Engineer: The target is a universal stress protein from an unclassified Natronomonas, with this sequence: MQYDSVLIATDGSEQATDAASHACDLARRHDATLHAVFAMDTENPDLGDAVETDAIRAELEEHGETALEAVAEVAAAHDVELETTLLEGEPFDAVLTYVEENDVSVIVVGRRGRSENLRVLLGSTADSILRHSSVPVFVCPRTPG

The starting minibinder is: HILYGRFPAPIGEGAILNAYLRYDGDTDVLEVYYRIDKNPGDPVDEDLLEEALEQADEFLEDFLFLIENQ

Analyst: Every structure and every effect on binding discussed here comes from computational prediction, and none is measured.

Engineer: The first step is F65Y, in the binder's first helix. Does it compromise recognition of the target?

Analyst: Yes, predicted recognition is compromised. The binder's Phe65 lies against Asp25 and Arg29 on a target helix, and tyrosine keeps both contacts, so they don't explain the decline. The added hydroxyl may be costly to shield from water without a good hydrogen-bonding partner. The starting design remains the running best.

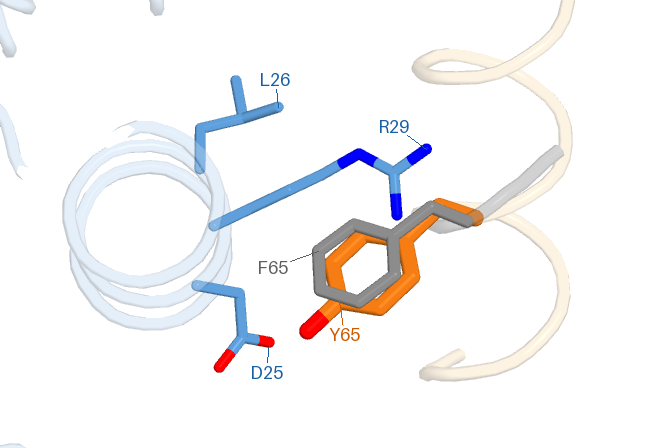
F65Y beside the target's Asp25, Leu26 and Arg29, with the old side chain in gray, the new one in orange and target residues in blue. Dashes in these pictures mark polar contacts in a single prediction; the discussion ignores those that don't recur across predictions.

Engineer: If F65L went into the binder instead, would the complex be more or less stable?

Analyst: Much less stable, by prediction. Leucine still reaches the target's Arg29 but loses Asp25. Elsewhere, the binder's Pro8 and Asp62 pick up contacts with the target's Pro136 and Phe138, without making up for it. I infer that a broad, flat ring covers this patch better than a shorter, branched side chain. Phe65 stays.

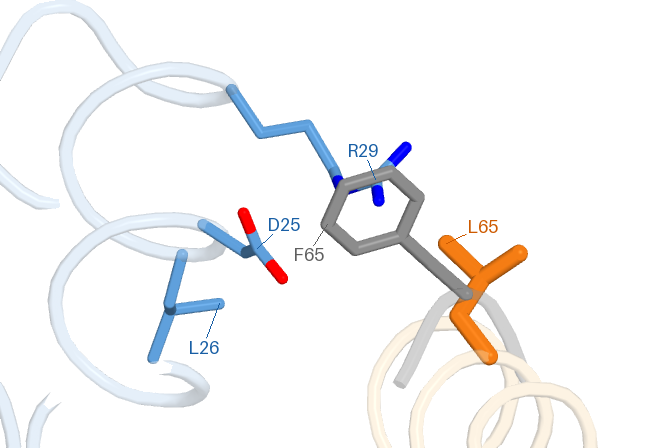
F65L with the target's Asp25, Leu26 and Arg29.

Engineer: Is the Y4L variant a poorer binder than the running best?

Analyst: Yes, it is predicted to be far poorer. Tyr4, in the binder's first strand, makes a backbone hydrogen bond with the target's Val139 and also rests against that residue. Leucine preserves the bond but not the packing. Despite some gains along the binder's helix, His1 and Leu3 lose contact with the target's Pro144 and Cys140, and Asp62 loses its hydrogen bond to the target's Tyr3. The disturbance seems to spread well beyond the mutation, which is discarded.

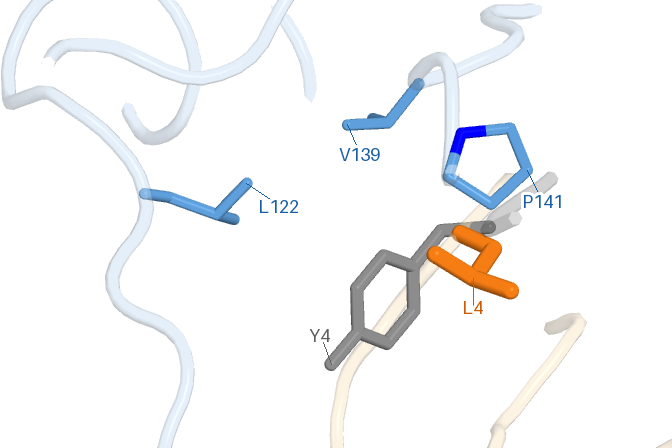
Y4L with the target's Leu122, Val139 and Pro141.

Engineer: Does Y4E leave the binder's affinity intact?

Analyst: No, predicted affinity drops, though less than with leucine. Again the backbone bond to the target's Val139 survives while the packing against it disappears, and the glutamate finds no steady partner in exchange. Backbone pairing alone apparently cannot replace what the ring supplies in this design. The running best is unchanged.

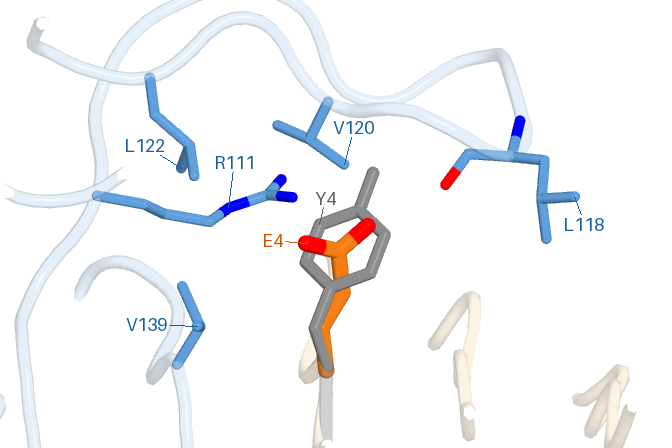
Y4E with the target's Arg111, Leu118, Val120, Leu122 and Val139.

Engineer: Estimate whether G5N improves, impairs or maintains binding.

Analyst: It likely impairs binding severely. Gly5, in the same binder strand, only grazes the target's Val137. With asparagine, the prediction cannot settle on a reliable arrangement of the complex, so there are no new contacts to interpret. A polar amide may be hard to accommodate so near the target's hydrophobic strand. It is not carried forward.

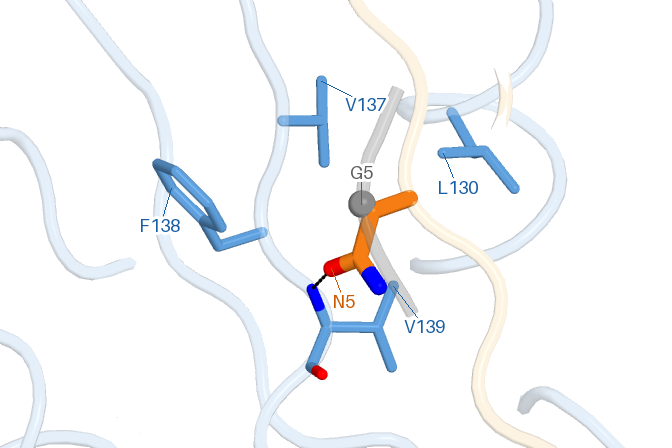
G5N with the target's Leu130, Val137, Phe138 and Val139.

Engineer: I'm tempted to drop G5A from the panel. Would that mean missing a better binder?

Analyst: Yes, keep it; it is predicted to bind better. Where glycine hardly reaches the target, alanine sets a methyl group against the target's Phe138. Together with the asparagine result, that suggests a small hydrophobic space with little tolerance for a larger polar group. Alanine also restricts backbone flexibility, which may steady the strand. The G5A design becomes the running best.

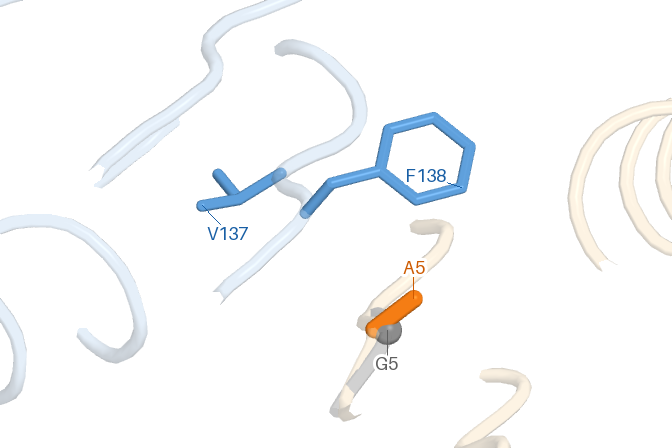
G5A with the target's Val137 and Phe138.

Engineer: Does N69E, near the binder's C-terminus, compromise recognition?

Analyst: No, predicted recognition is essentially unaffected. Asn69, at the end of the helix, just brushes the target's Asp25. Glutamate puts a negative charge near that negative residue, which would ordinarily be unfavorable, but water may screen the repulsion at this edge of the interface. With nothing gained, Asn69 stays.

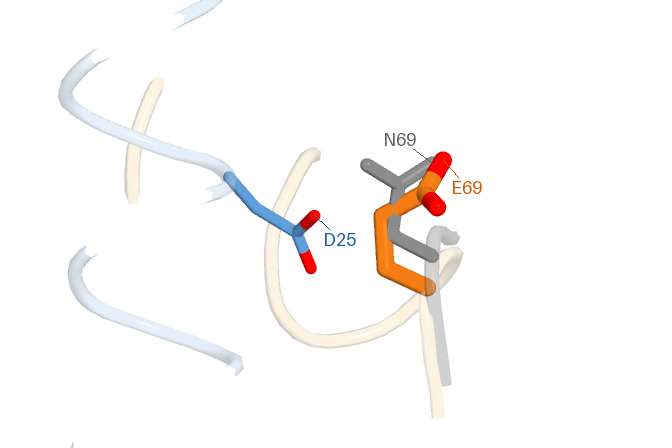
N69E with the target's Asp25.

Engineer: With H1D at the binder's other end, would the complex be more or less stable?

Analyst: More stable, according to the prediction. In the running best, His1 leans on the target's Pro141. Aspartate makes only glancing contact with Pro141, Arg111 and Arg142, so closer packing doesn't explain the gain. A negative charge near those target arginines could provide a loose attraction, though no salt bridge appears. H1D joins G5A in the running best.

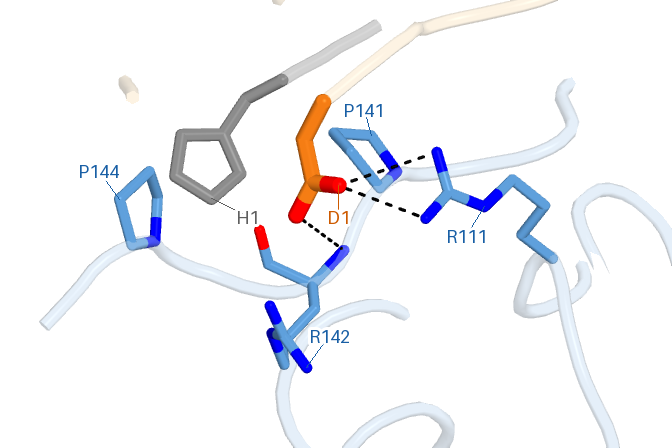
H1D with the target's Arg111, Pro141, Arg142 and Pro144.

Engineer: Is the D42E variant a poorer binder than the running best?

Analyst: No, it is modelled as about equivalent. Position 42 sits in a binder loop, and neither side chain has a lasting contact with the target. The mutation preserves the charge and adds just a methylene away from the interface, which fits the lack of effect. Asp42 is retained.

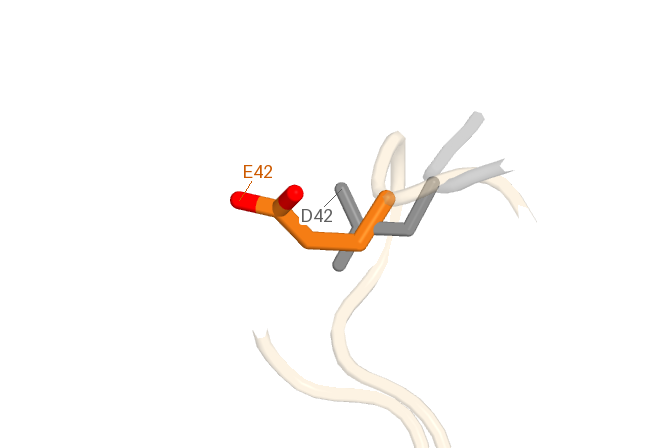
D42E, with no target residue near enough to be drawn.

Engineer: The next step combines E61Q and F65L. Does that leave affinity intact?

Analyst: No, predicted affinity drops sharply. Glu61, on the binder's helix, has a faint contact with the target's Arg29, and neutral glutamine has no steady contact at all. Leu65 again keeps Arg29 while losing the target's Asp25. F65L alone was very damaging in the starting design, so it could account for this, but the share due to E61Q is unknown. Neither is kept.

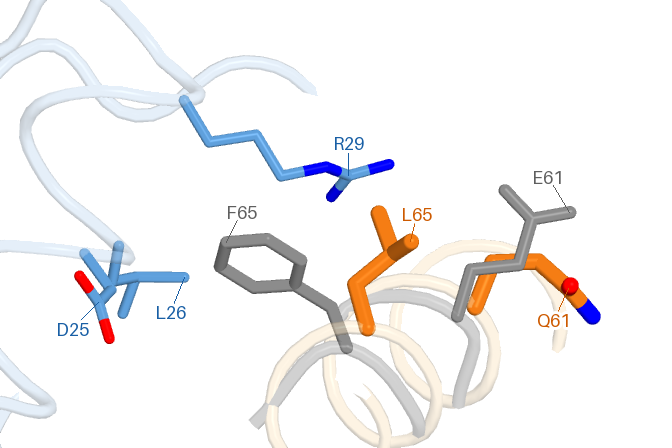
E61Q and F65L with the target's Asp25, Leu26 and Arg29.

Engineer: Now that the binder carries G5A and H1D, estimate whether F65Y improves, impairs or maintains binding.

Analyst: It likely impairs binding, as before. Tyrosine meets the same target residues as phenylalanine, Asp25 and Arg29, so the contacts still offer no explanation. Seeing the decline in both backgrounds strengthens the inference that this site prefers a ring without a hydroxyl. The running best keeps Phe65.

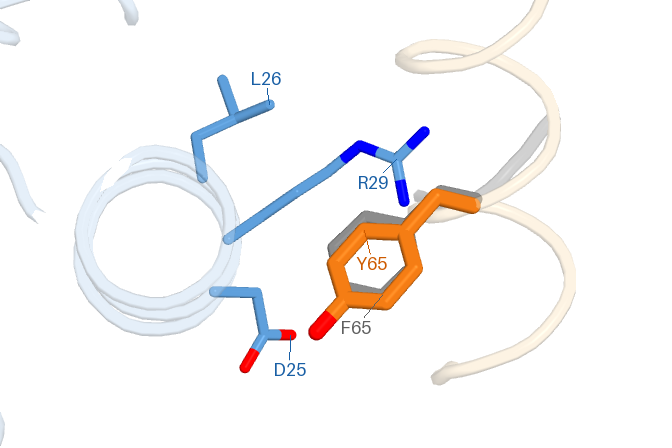
F65Y in the binder carrying G5A and H1D, with the target's Asp25, Leu26 and Arg29.

Engineer: I'm tempted to drop the pairing of F63W and F65L. Would I miss a better binder?

Analyst: No, drop it; predicted binding declines steeply. In the running best, the binder's Phe63 touches the target's Phe138, while Phe65 covers the target's Asp25 and Arg29. With both replaced, no dependable binding geometry emerges. Tryptophan might crowd the space around Phe138, but it comes with a mutation already unfavorable by itself, so I cannot judge it separately. Both phenylalanines stay.

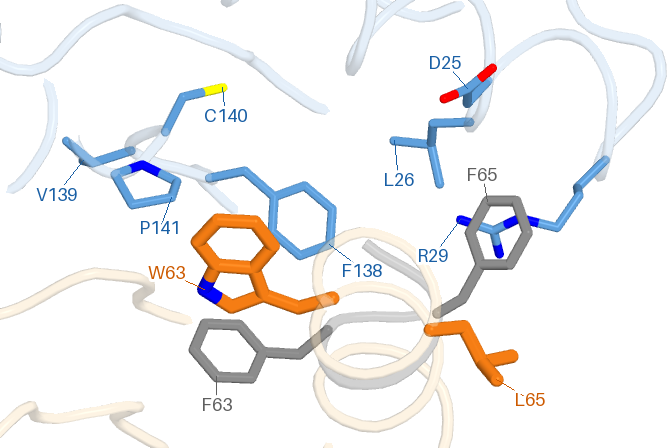
F63W and F65L with the target's Asp25, Leu26, Arg29 and Phe138 through Pro141.

Engineer: Does V32T, in the binder's third strand, compromise recognition?

Analyst: Yes, predicted recognition is badly compromised. Neither valine nor threonine contacts the target steadily, yet the interface rearranges. The binder's Leu3 leaves the target's Cys140 and Pro141 for Leu130, and Pro8 loses the target's Ser134. On the binder's helix, Leu66 and Ile67 gain contacts with the target's Asp25 and Pro141. Threonine resembles valine in shape but swaps a methyl for a hydroxyl, so it may disturb the binder's own packing and misplace the binding strand. Val32 stays.

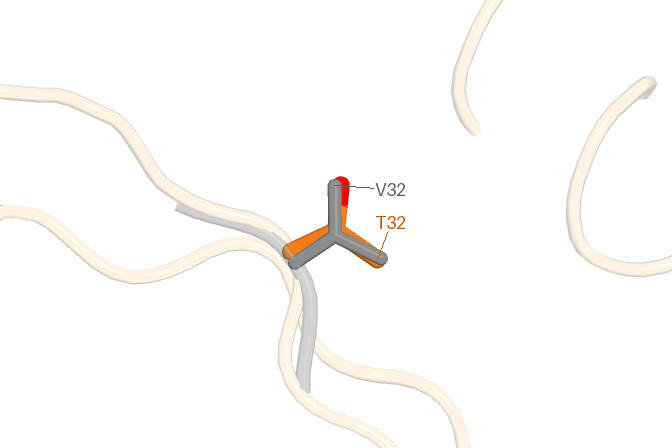
V32T, with no target residue close enough to show.

Engineer: If L3W and Y4E went in together, would the complex be more or less stable?

Analyst: The modelled complex is more stable. Trp3 keeps leucine's contacts with the target's Cys140 and Pro141, and its larger ring also reaches the target's His22. Glu4 gives up tyrosine's packing against the target's Val139 but retains the backbone bond, lies against the target's Arg111 and Leu130, and forms a salt bridge with that arginine. The binder's Ile2 also gains contact with Arg111, and Asp62 with the target's Phe138.

Y4E alone was unfavorable in the starting design and made no such bridge, so its surroundings seem to matter. But G5A and H1D have also arrived since, and L3W is not tried alone, so neither mutation gets sole credit. Both enter the running best.

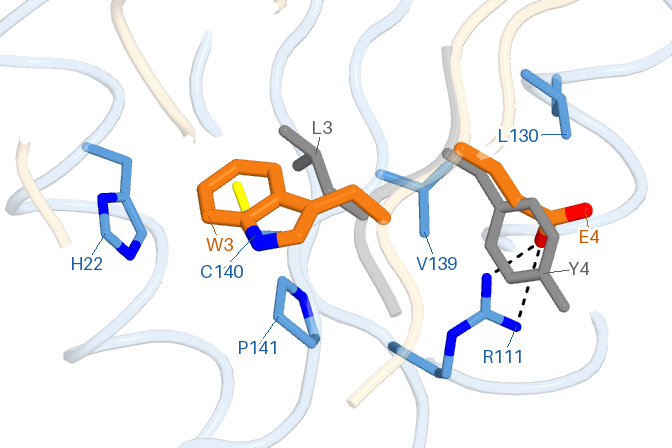
L3W and Y4E with the target's His22, Arg111, Leu130, Val139, Cys140 and Pro141.

Engineer: Is the I2A variant a poorer binder than this running best?

Analyst: No, the prediction makes it roughly equivalent. The binder's Ile2 rests against the target's Arg111 and hydrogen-bonds to it through its own backbone. Alanine only skims the target's Arg111, Val139 and Pro141. Meanwhile, the binder's Asp1 settles against the target's Arg142 and hydrogen-bonds to its backbone, which may offset the loss. Ile2 is retained.

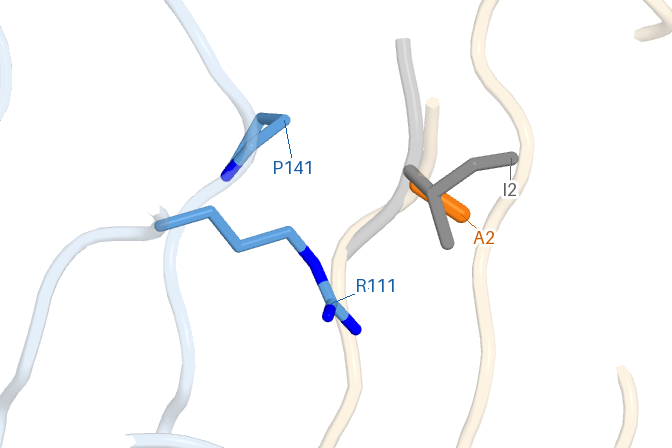
I2A with the target's Arg111 and Pro141.

Engineer: Does R6T leave affinity intact?

Analyst: No, predicted affinity falls a long way. Arg6, in the binder's first strand, hydrogen-bonds to the backbone of the target's Leu130, Arg131 and Ser133, around the end of a helix. It also lies against Leu130 and pairs backbone to backbone with the target's Val137. Threonine holds none of these contacts, and the binder shifts position. Arginine's reach and its ability to donate hydrogen bonds to exposed carbonyls probably make it an anchor that short threonine cannot replace. Arg6 stays.

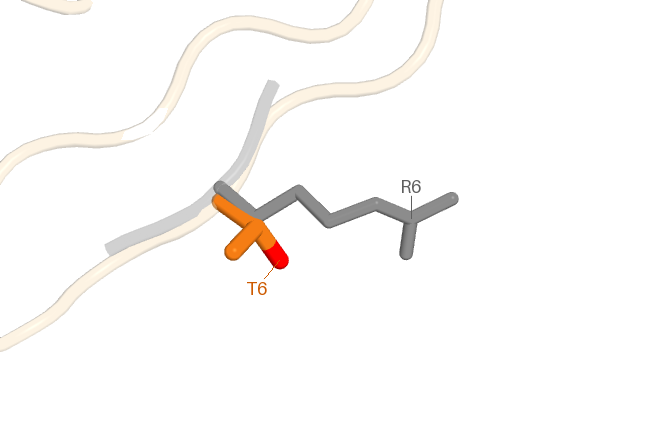
R6T, with the old binder overlaid on the new pose and no target residue near enough to be drawn.

Engineer: Estimate whether W3V improves, impairs or maintains binding.

Analyst: It likely impairs binding greatly. Trp3 spans the target's His22, Cys140 and Pro141, whereas valine reaches only Pro141. The binder's Asp62 also loses contact with the target's Phe138. Valine suits strands well, but seems too small to bridge the target's helix and strand here. Trp3 is kept.

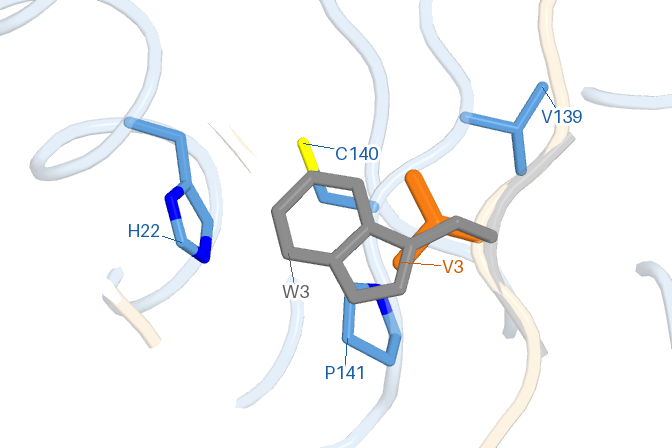
W3V with the target's His22, Val139, Cys140 and Pro141.

Engineer: Which design is best overall?

Analyst: The one carrying H1D, L3W, Y4E and G5A. It has a confidently modelled interface and is predicted to bind far better than the starting design. Its sequence is: DIWEARFPAPIGEGAILNAYLRYDGDTDVLEVYYRIDKNPGDPVDEDLLEEALEQADEFLEDFLFLIENQ

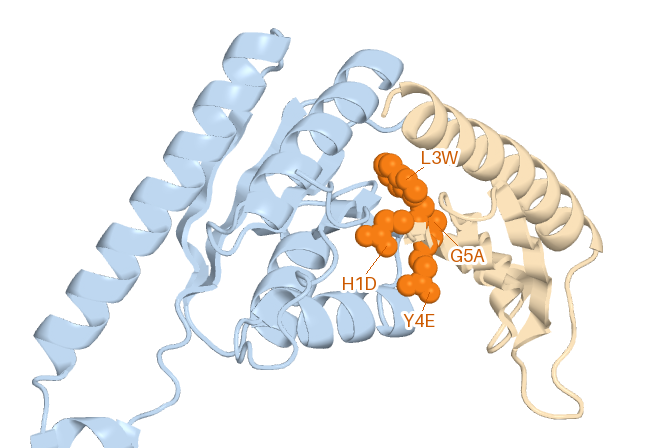
The whole final complex, with the target in pale blue, the binder in pale orange and side chains that differ from the start as orange spheres.

Engineer: So what does this target want from a binder?

Analyst: The predictions favor a strand that pairs with the target's Val137 and Val139. Along that binder strand, they favor a large aromatic at position 3, a small nonpolar side chain at 5 against the target's Phe138, and arginine at 6 to engage the target's backbone. Aspartate suits position 1, near the target's arginines. Glutamate suits position 4 in the setting where it pairs with the target's Arg111; without that bridge, tyrosine fares better.

On the binder's helix, they favor phenylalanine at 65 over the target's Asp25 and Arg29. The binder's Phe59 and Phe63 meet the target's Phe138, and Asp62 bonds with the target's Tyr3, Arg29 and His30, though none is varied alone. Binder positions 2, 42 and 69 tolerate the mutations tried.

The predictions argue against valine at 3, leucine at 4, asparagine at 5, threonine at 6, and tyrosine or leucine at 65. They also favor keeping the binder's hydrophobic Val32, which appears to support the interface without being part of it.